# Shaping a nanobody loop against a Bacteroidota RNA-binding protein

The starting design was a nanobody that laid its CDR3 loop across a mostly helical face of its target, an RNA-binding protein from Bacteroidota.

Target: MYKKKDDRKNESLELKDVIREMLQNYHIEEKFDHTRLLASWERLMGKPIASRTSKLFVKDNVLFVRLTSAPLKSEMNLNKAKVLDIFKKEFGEKVLKDIVFQ

Starting design: QVQLQESGGGLVQAGGSLKLSCTASGLISSIKAMGWFRQIARKKREFVASISTSGGKTNYLDSVKGRFIISRDDAKNTLYLQMNSLKPEDTAVYYCAASSSPLLPFLMFQYDYWGQGTQVTVSS

This is the structural model for those sequences.
């Protein structure tokens, strides 16, 4: 479920805060978080779901997922709130405001 | 490949108990979570309970919380579902499932391996 970051260090924590402030000033942090989310899709959702995903992108903090399987789309929409909660816990409360399964 | 075999189903009166078992064999080192789903007549298969293979974190369908207990015996590669205070609405075919991707244990599509199912019938 949760992967503990192995690179937590006292010196890296302070540097990380400075880098985060810089990214926030240029709105780069938001795009970086979305890139990390998209790269993680298969790892998080598994091969059966990833192999049935034909399009995946983020716009205006909404994750759009096009699925090639109607039964899968139905299951994902039925559980949308739970899926969104897990993504918020994994990537932060402000990375996504919604997920749309198409 | 992983094979799953359920047992322990049967007929029981309302208020009674049953314990389901599911034995896993084959390439079981790839399994990160196991769970139980059920098929109630004329309804879609629904999530019942899950347990992770590391740390033993459990999840339950709200309507079975406090009545059903999922557990695992690592030495026997066996998953259990203790079902207490059974109700007629618990009547279903119960399926054992296993997953290598445990993030969303309530999703059927996260489970790679499935048993054949065992019937549980709860009479009033």
């Amino acid at each position: 479920m949760y992967k503990k970051k192995d690179d937590r260090k006292n010196e890296s924590l302070e540097l990380k805060d400075v880098i985060r402030e810089m990214l926030q000033n240029y709105h780069i942090e938001e795009k970086f978080d979305h890139t990390r989310l998209l790269a993680s899709w298969e790892r998080l959702m598994g091969k059966p779901i990833a192999s049935r995903t034909s399009k995946l992108f983020v716009k205006d903090n909404v994750l759009f997922v096009r699925l090639t399987s109607a039964p899968l789309k139905s299951e994902m929409n039925l559980n949308k709130a739970k899926v969104l909660d897990i993504f918020k816990k994994e990537f932060g409360e402000k990375v996504l405001k919604d997920i749309v399964f198409q | 490949q992983v094979q799953l075999q359920e047992s322990g189903g049967g007929l029981v009166q309302a208020g009674g108990s049953l314990k389901l078992s599911c034995t896993a064999s084959g390439l079981i080192s790839s399994i990160k979570a196991m769970g139980w789903f059920r098929q109630i007549a004329r309804k879609k298969r629904e999530f019942v309970a899950s347990i992770s293979t590391s740390g033993g974190k459990t999840n339950y369908l709200d309507s079975v919380k406090g009545r059903f207990i999922i557990s695992r015996d690592d030495a026997k590669n066996t998953l259990y579902l203790q079902m207490n205070s059974l109700k007629p609405e618990d009547t279903a075919v119960y399926y054992c499932a296993a997953s290598s991707s445990p993030l969303l244990p309530f999703l059927m599509f996260q489970y790679d391996y499935w048993g054949q199912g065992t019937q549980v019938t709860v009479s009033s």

Numbering runs sequentially along each chain and follows no antibody scheme. The binder's L103, L104 and F106 covered a largely hydrophobic patch around target L44, M45, V83 and I86, with binder L107 and F109 nearby. Binder M108 and F109 hydrogen-bonded through their backbones to target E75, while binder Q110 bonded to the target backbone at L44 and M45. All structures and outcomes here were computed, and none was confirmed by experiment.

## 1. P102Y+F109N

The starting design was the first template. Its P102 had no steady partner, while F109 rested against target I49, R52, P71 and L72. The double swap ranked far lower, with no reliable placement on the target. Either change could have been responsible.

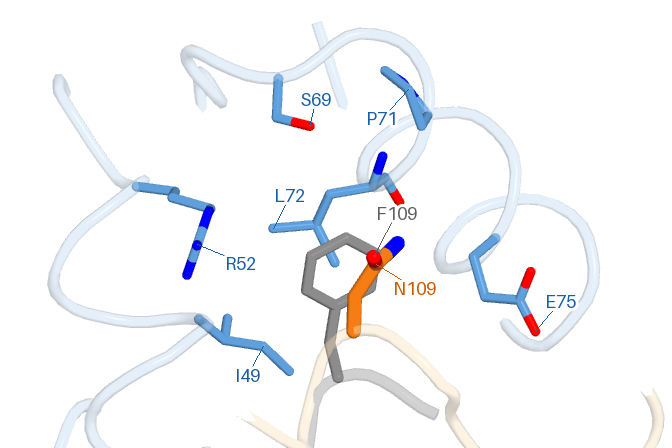
F109N is shown with the old side chain gray, the new one orange, and target I49, R52, S69, P71, L72 and E75 blue. Here and below, any dashes link polar atoms that lie close in one sampled model; the discussion ignores those that don't recur across predictions.

## 2. F109N

This trial changed only F109, the ring against target I49, R52, P71 and L72. Computed binding went down sharply, and no dependable pose emerged. In this template, a small polar amide probably could not replace the ring's broad hydrophobic contact.

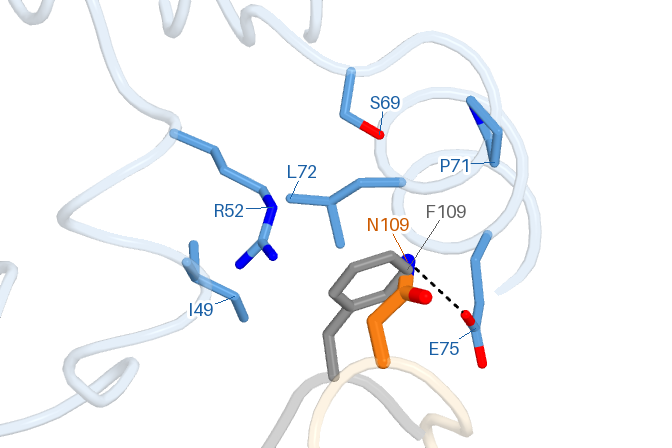
F109N appears beside target I49, R52, S69, P71, L72 and E75.

## 3. L104M+M108V

Binder L104 touched target M45, V83 and I86, and M108 made a backbone hydrogen bond to target E75. The pair outperformed the template in silico and replaced it. M104 kept those partners and added target F87, while V108 kept the bond and also leaned on E75. Closer packing may explain the gain, though neither swap was tested alone.

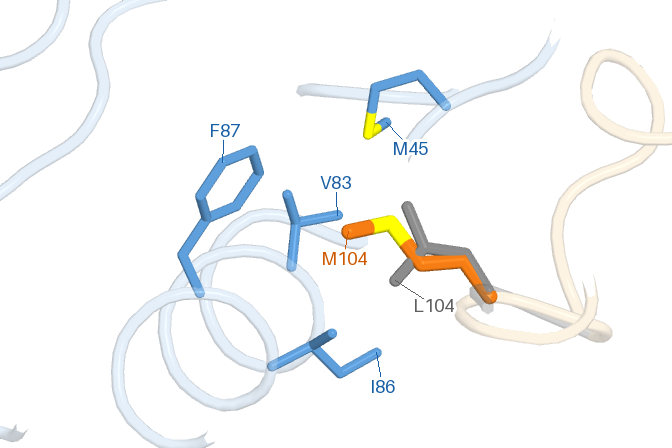
L104M is shown with target M45, V83, I86 and F87.

## 4. F109N

In the new template, F109 still lay against target I49, R52, P71 and L72. Asparagine scored far below it, leaving the complex uncertain. The swaps at binder positions 104 and 108 apparently did not compensate for the ring.

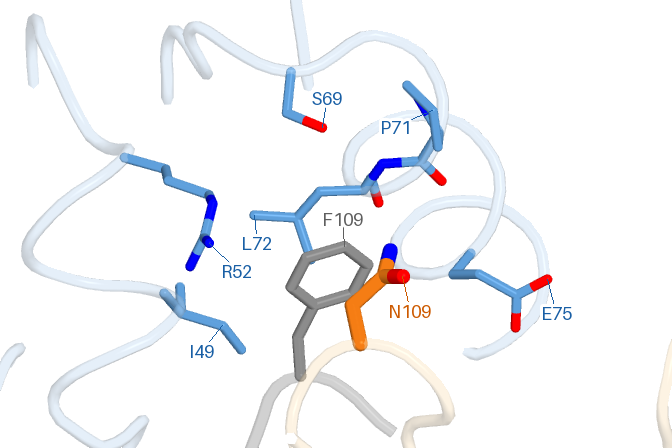
Target I49, R52, S69, P71, L72 and E75 surround F109N.

## 5. S101N+F109N

Here the ring beside target L72 was swapped together with binder S101, which only grazed target R43 through G46. The design underperformed badly in silico. With no trustworthy pose, the role of N101 stayed unclear, and F109N alone could account for the drop.

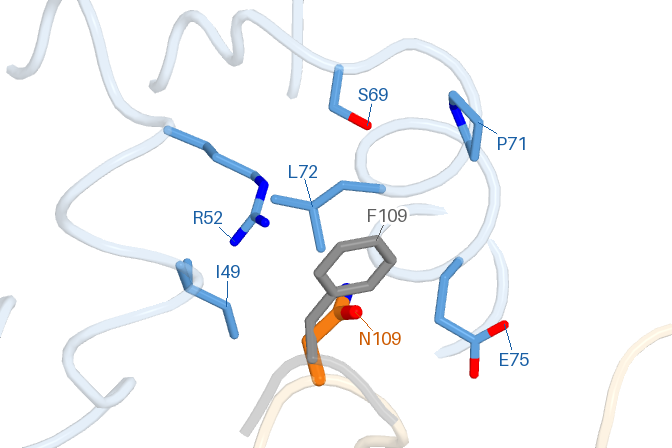
F109N is drawn with target I49, R52, S69, P71, L72 and E75.

## 6. S99A+F109N

Binder S99 had no lasting target contact, whereas F109 reached from target I49 to L72. This pair ranked far lower and could not be placed reliably. Alanine evidently offered no rescue.

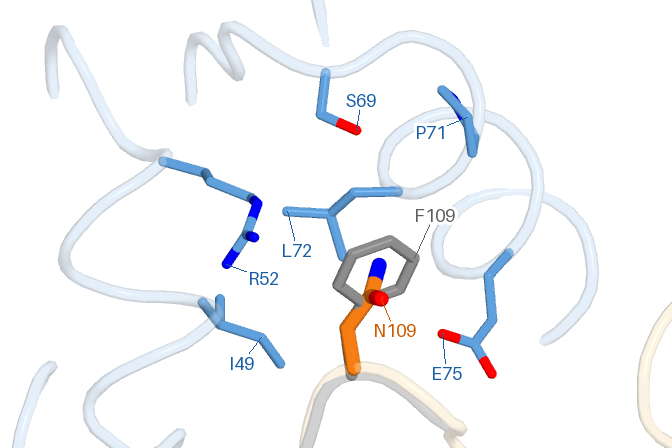
F109N, with the variant laid onto the earlier pose, appears by target I49, R52, S69, P71, L72 and E75.

## 7. M104Y

Binder M104 nestled among target M45, V83, I86 and F87. Tyrosine was expected to hurt greatly, and it gave no convincing pose. A rigid ring tipped with a hydroxyl probably suited this greasy patch less than a flexible chain did.

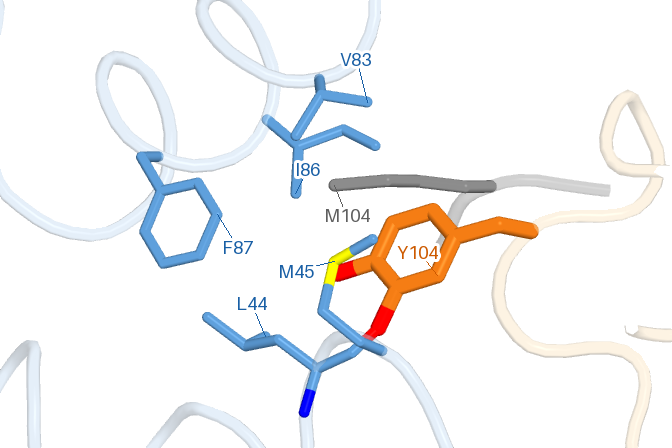
M104Y is shown beside target L44, M45, V83, I86 and F87.

## 8. L103N

By now, binder L103 touched only target L44. The asparagine variant scored above the template and took its place. N103 hydrogen-bonded to the backbone of target R43 and L44 and lay against L44, M45 and G46. Exposed backbone near a helix end plausibly favored a polar neighbor.

Other contacts moved too. Binder M104 gained target I49 and M76, F109 traded target I49 and P71 for P48, and Q110 lost its bond to target L44.

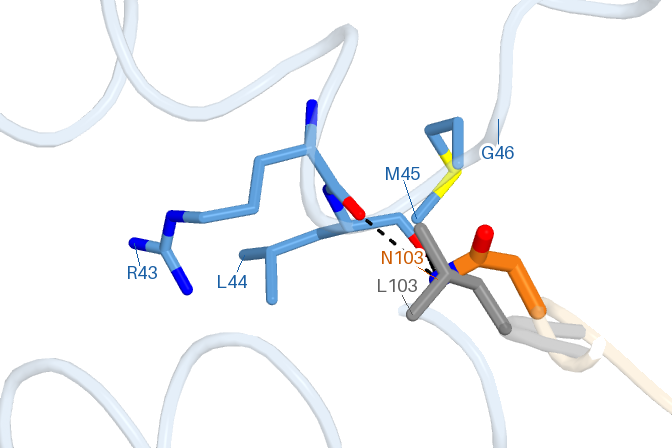
L103N, with the old binder laid onto the new pose, appears by target R43, L44, M45 and G46.

## 9. L107K+F109I

Binder L107 touched target E75, M76 and N79, and F109 now met target P48, R52 and L72. Computed binding went down steeply, without a reliable pose. Burying a charge, losing the ring, or both may have been the cost.

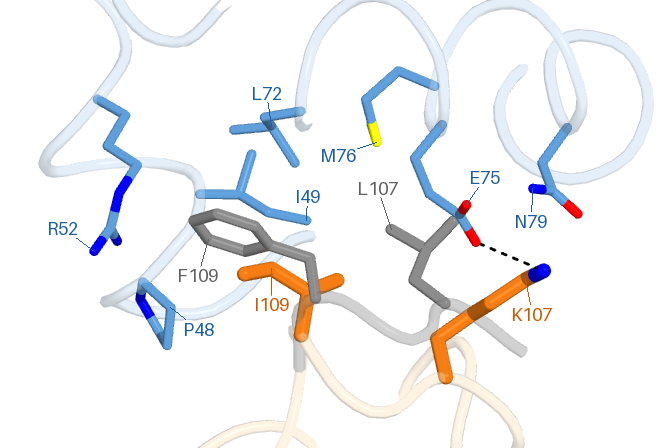
L107K+F109I is drawn with target P48, I49, R52, L72, E75, M76 and N79.

## 10. N103E+V108Y

Binder N103 bonded to the target backbone at R43 and L44, while V108 held target E75. The combination ranked lower. E103 touched target L44 and I86 without those bonds, and Y108 had no steady contact. This trial alone could not separate the two losses.

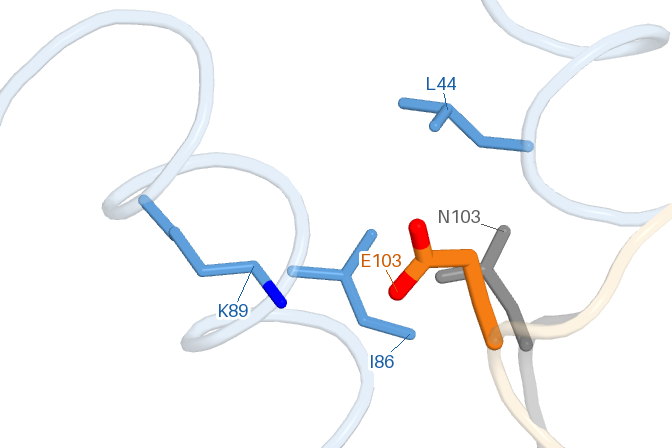
N103E, with the old binder laid onto the new pose, appears by target L44, I86 and K89.

## 11. F106G+F109L

Binder F106 covered target N79, K82, V83 and I86, and F109 met target P48, R52 and L72. The variant scored far below the template. G106 lost steady contact, L109 kept only target L72, and the pose shifted, with binder S100 and S101 forming new bonds to the target backbone. Together, the rings probably helped seat the loop.

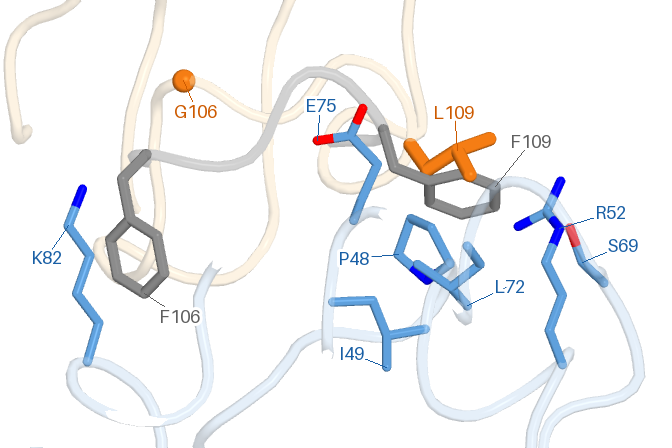
F106G+F109L is shown with target P48, I49, R52, S69, L72, E75 and K82.

## 12. S101N

Binder S101 merely brushed target G46. Asparagine underperformed in silico. It gained a hydrogen bond to the backbone of target M45, but binder N103 lost its bond to target L44 and its contacts with M45 and G46. The two amides may have competed for one stretch of backbone.

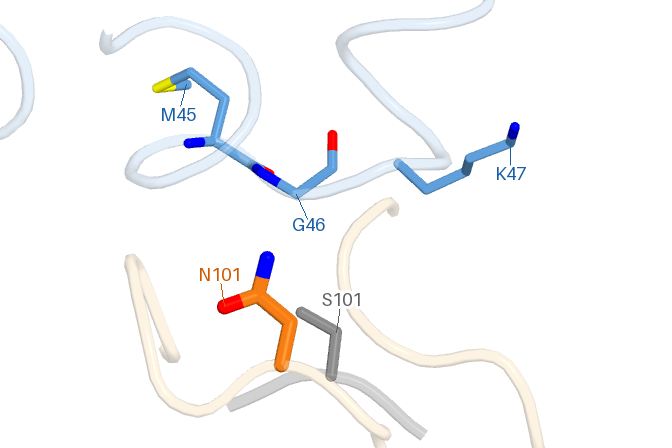
S101N appears beside target M45, G46 and K47.

## 13. F109N

With N103 in the template, F109 rested on target P48, R52 and L72. The swap left computed binding essentially unchanged and was not kept. N109 retained target L72 and the backbone bond to E75, and added another hydrogen bond to E75, while binder M104 lost target M76. The extra bond may have offset the lost packing in this setting.

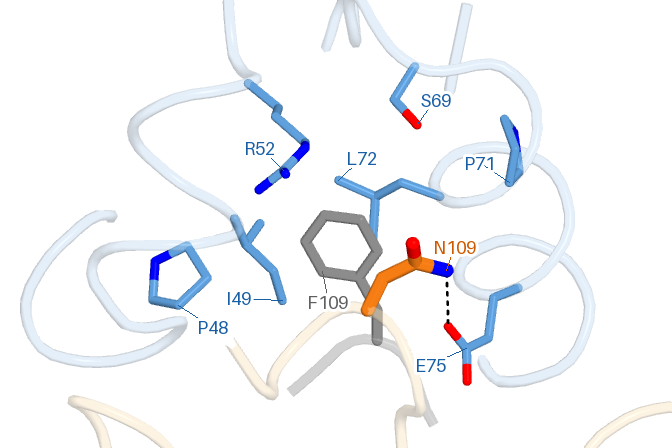
F109N is drawn with target P48, I49, R52, S69, P71, L72 and E75.

## 14. K57S

K57, in the binder's CDR2, had no steady contact with the target. Serine ranked about level, and the template stayed. S57 found no partner either, which likely explains the indifference.

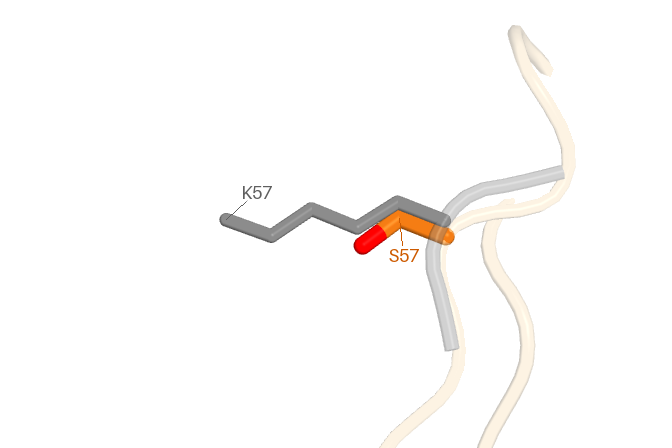
K57S is shown with no target residue close enough to draw.

## 15. M104W

Binder M104 now touched target M45, I49, M76, V83 and I86. Tryptophan ranked far lower. It met target N79 and K82 in place of I49 and M76, and binder N103 lost target M45 and G46. Like tyrosine, it seemed too bulky to settle where methionine had.

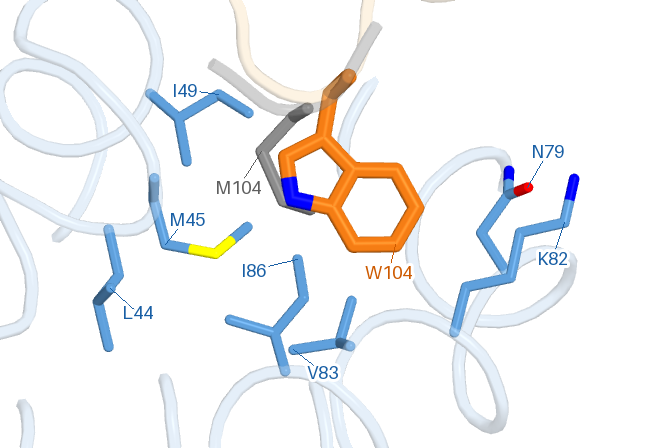
M104W appears among target L44, M45, I49, N79, K82, V83 and I86.

## 16. N103E

Binder N103 bonded to the backbone of target R43 and L44 and lay along L44 through G46. Glutamate scored above it, and this design became the template. E103 kept the packing without the bonds, and binder F109 regained target I49.

Those bonds were apparently dispensable. Attraction to target R43 is conceivable, but the contacts did not clearly explain the gain. The result also pointed to V108Y as the liability in trial 10.

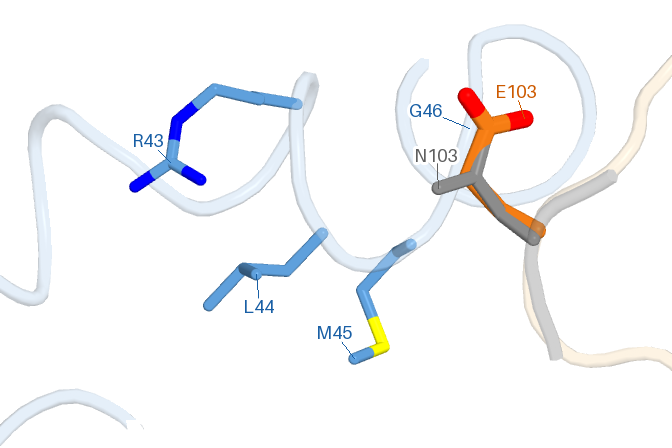
N103E is shown with target R43, L44, M45 and G46.

## 17. F106L

Binder F106 lay across target N79, K82 and I86. Leucine was expected to hurt considerably. It only skimmed I86, the pose shifted, and binder P102 took over target L44 and M45 from E103. Hydrophobicity alone seemed insufficient without the ring's breadth.

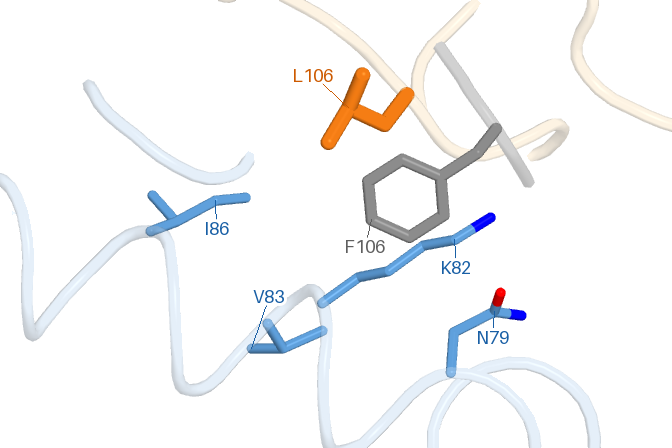
F106L appears beside target N79, K82, V83 and I86.

## 18. F109N

In the E103 template, F109 touched target P48, I49, R52 and L72. Computed binding went far down with asparagine, and no reliable pose remained. The tolerance in trial 13 therefore appeared to depend on binder N103.

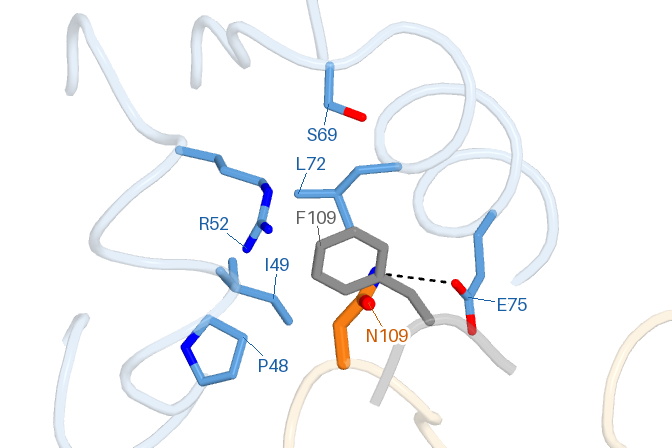
F109N is drawn with target P48, I49, R52, S69, L72 and E75.

## The final design and what the target favored

The best design came from trial 16 and carried L103E+L104M+M108V. It ranked far higher than the start, with moderate confidence in its predicted interface.

Final design: QVQLQESGGGLVQAGGSLKLSCTASGLISSIKAMGWFRQIARKKREFVASISTSGGKTNYLDSVKGRFIISRDDAKNTLYLQMNSLKPEDTAVYYCAASSSPEMPFLVFQYDYWGQGTQVTVSS

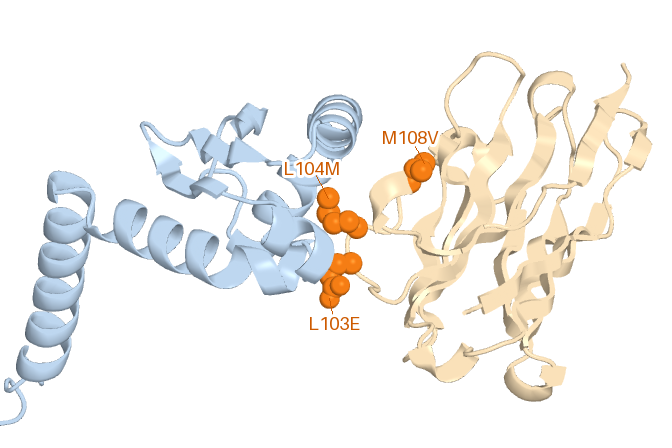
The final complex shows the target pale blue, the binder pale orange, and side chains that differ from the start as orange spheres.

The predictions favored a CDR3 with a hydrophobic center and a polar edge. Phenylalanine was preferred at binder position 106, against target N79, K82 and I86, and at 109, against target P48, I49, R52 and L72. Position 104 suited a flexible, nonaromatic chain reaching target M45, I49 and M76. Methionine there ranked higher together with valine at 108, which held target E75. Binder L107 and Q110 added contacts, though neither was varied alone. At 103, beside target L44 through G46, glutamate ranked above asparagine, and asparagine above leucine.

The predictions disfavored large rings at binder position 104, tyrosine at 108, asparagine at 101 and a smaller side chain at 106. They also argued against giving up the ring at 109, a loss tolerated in only one template.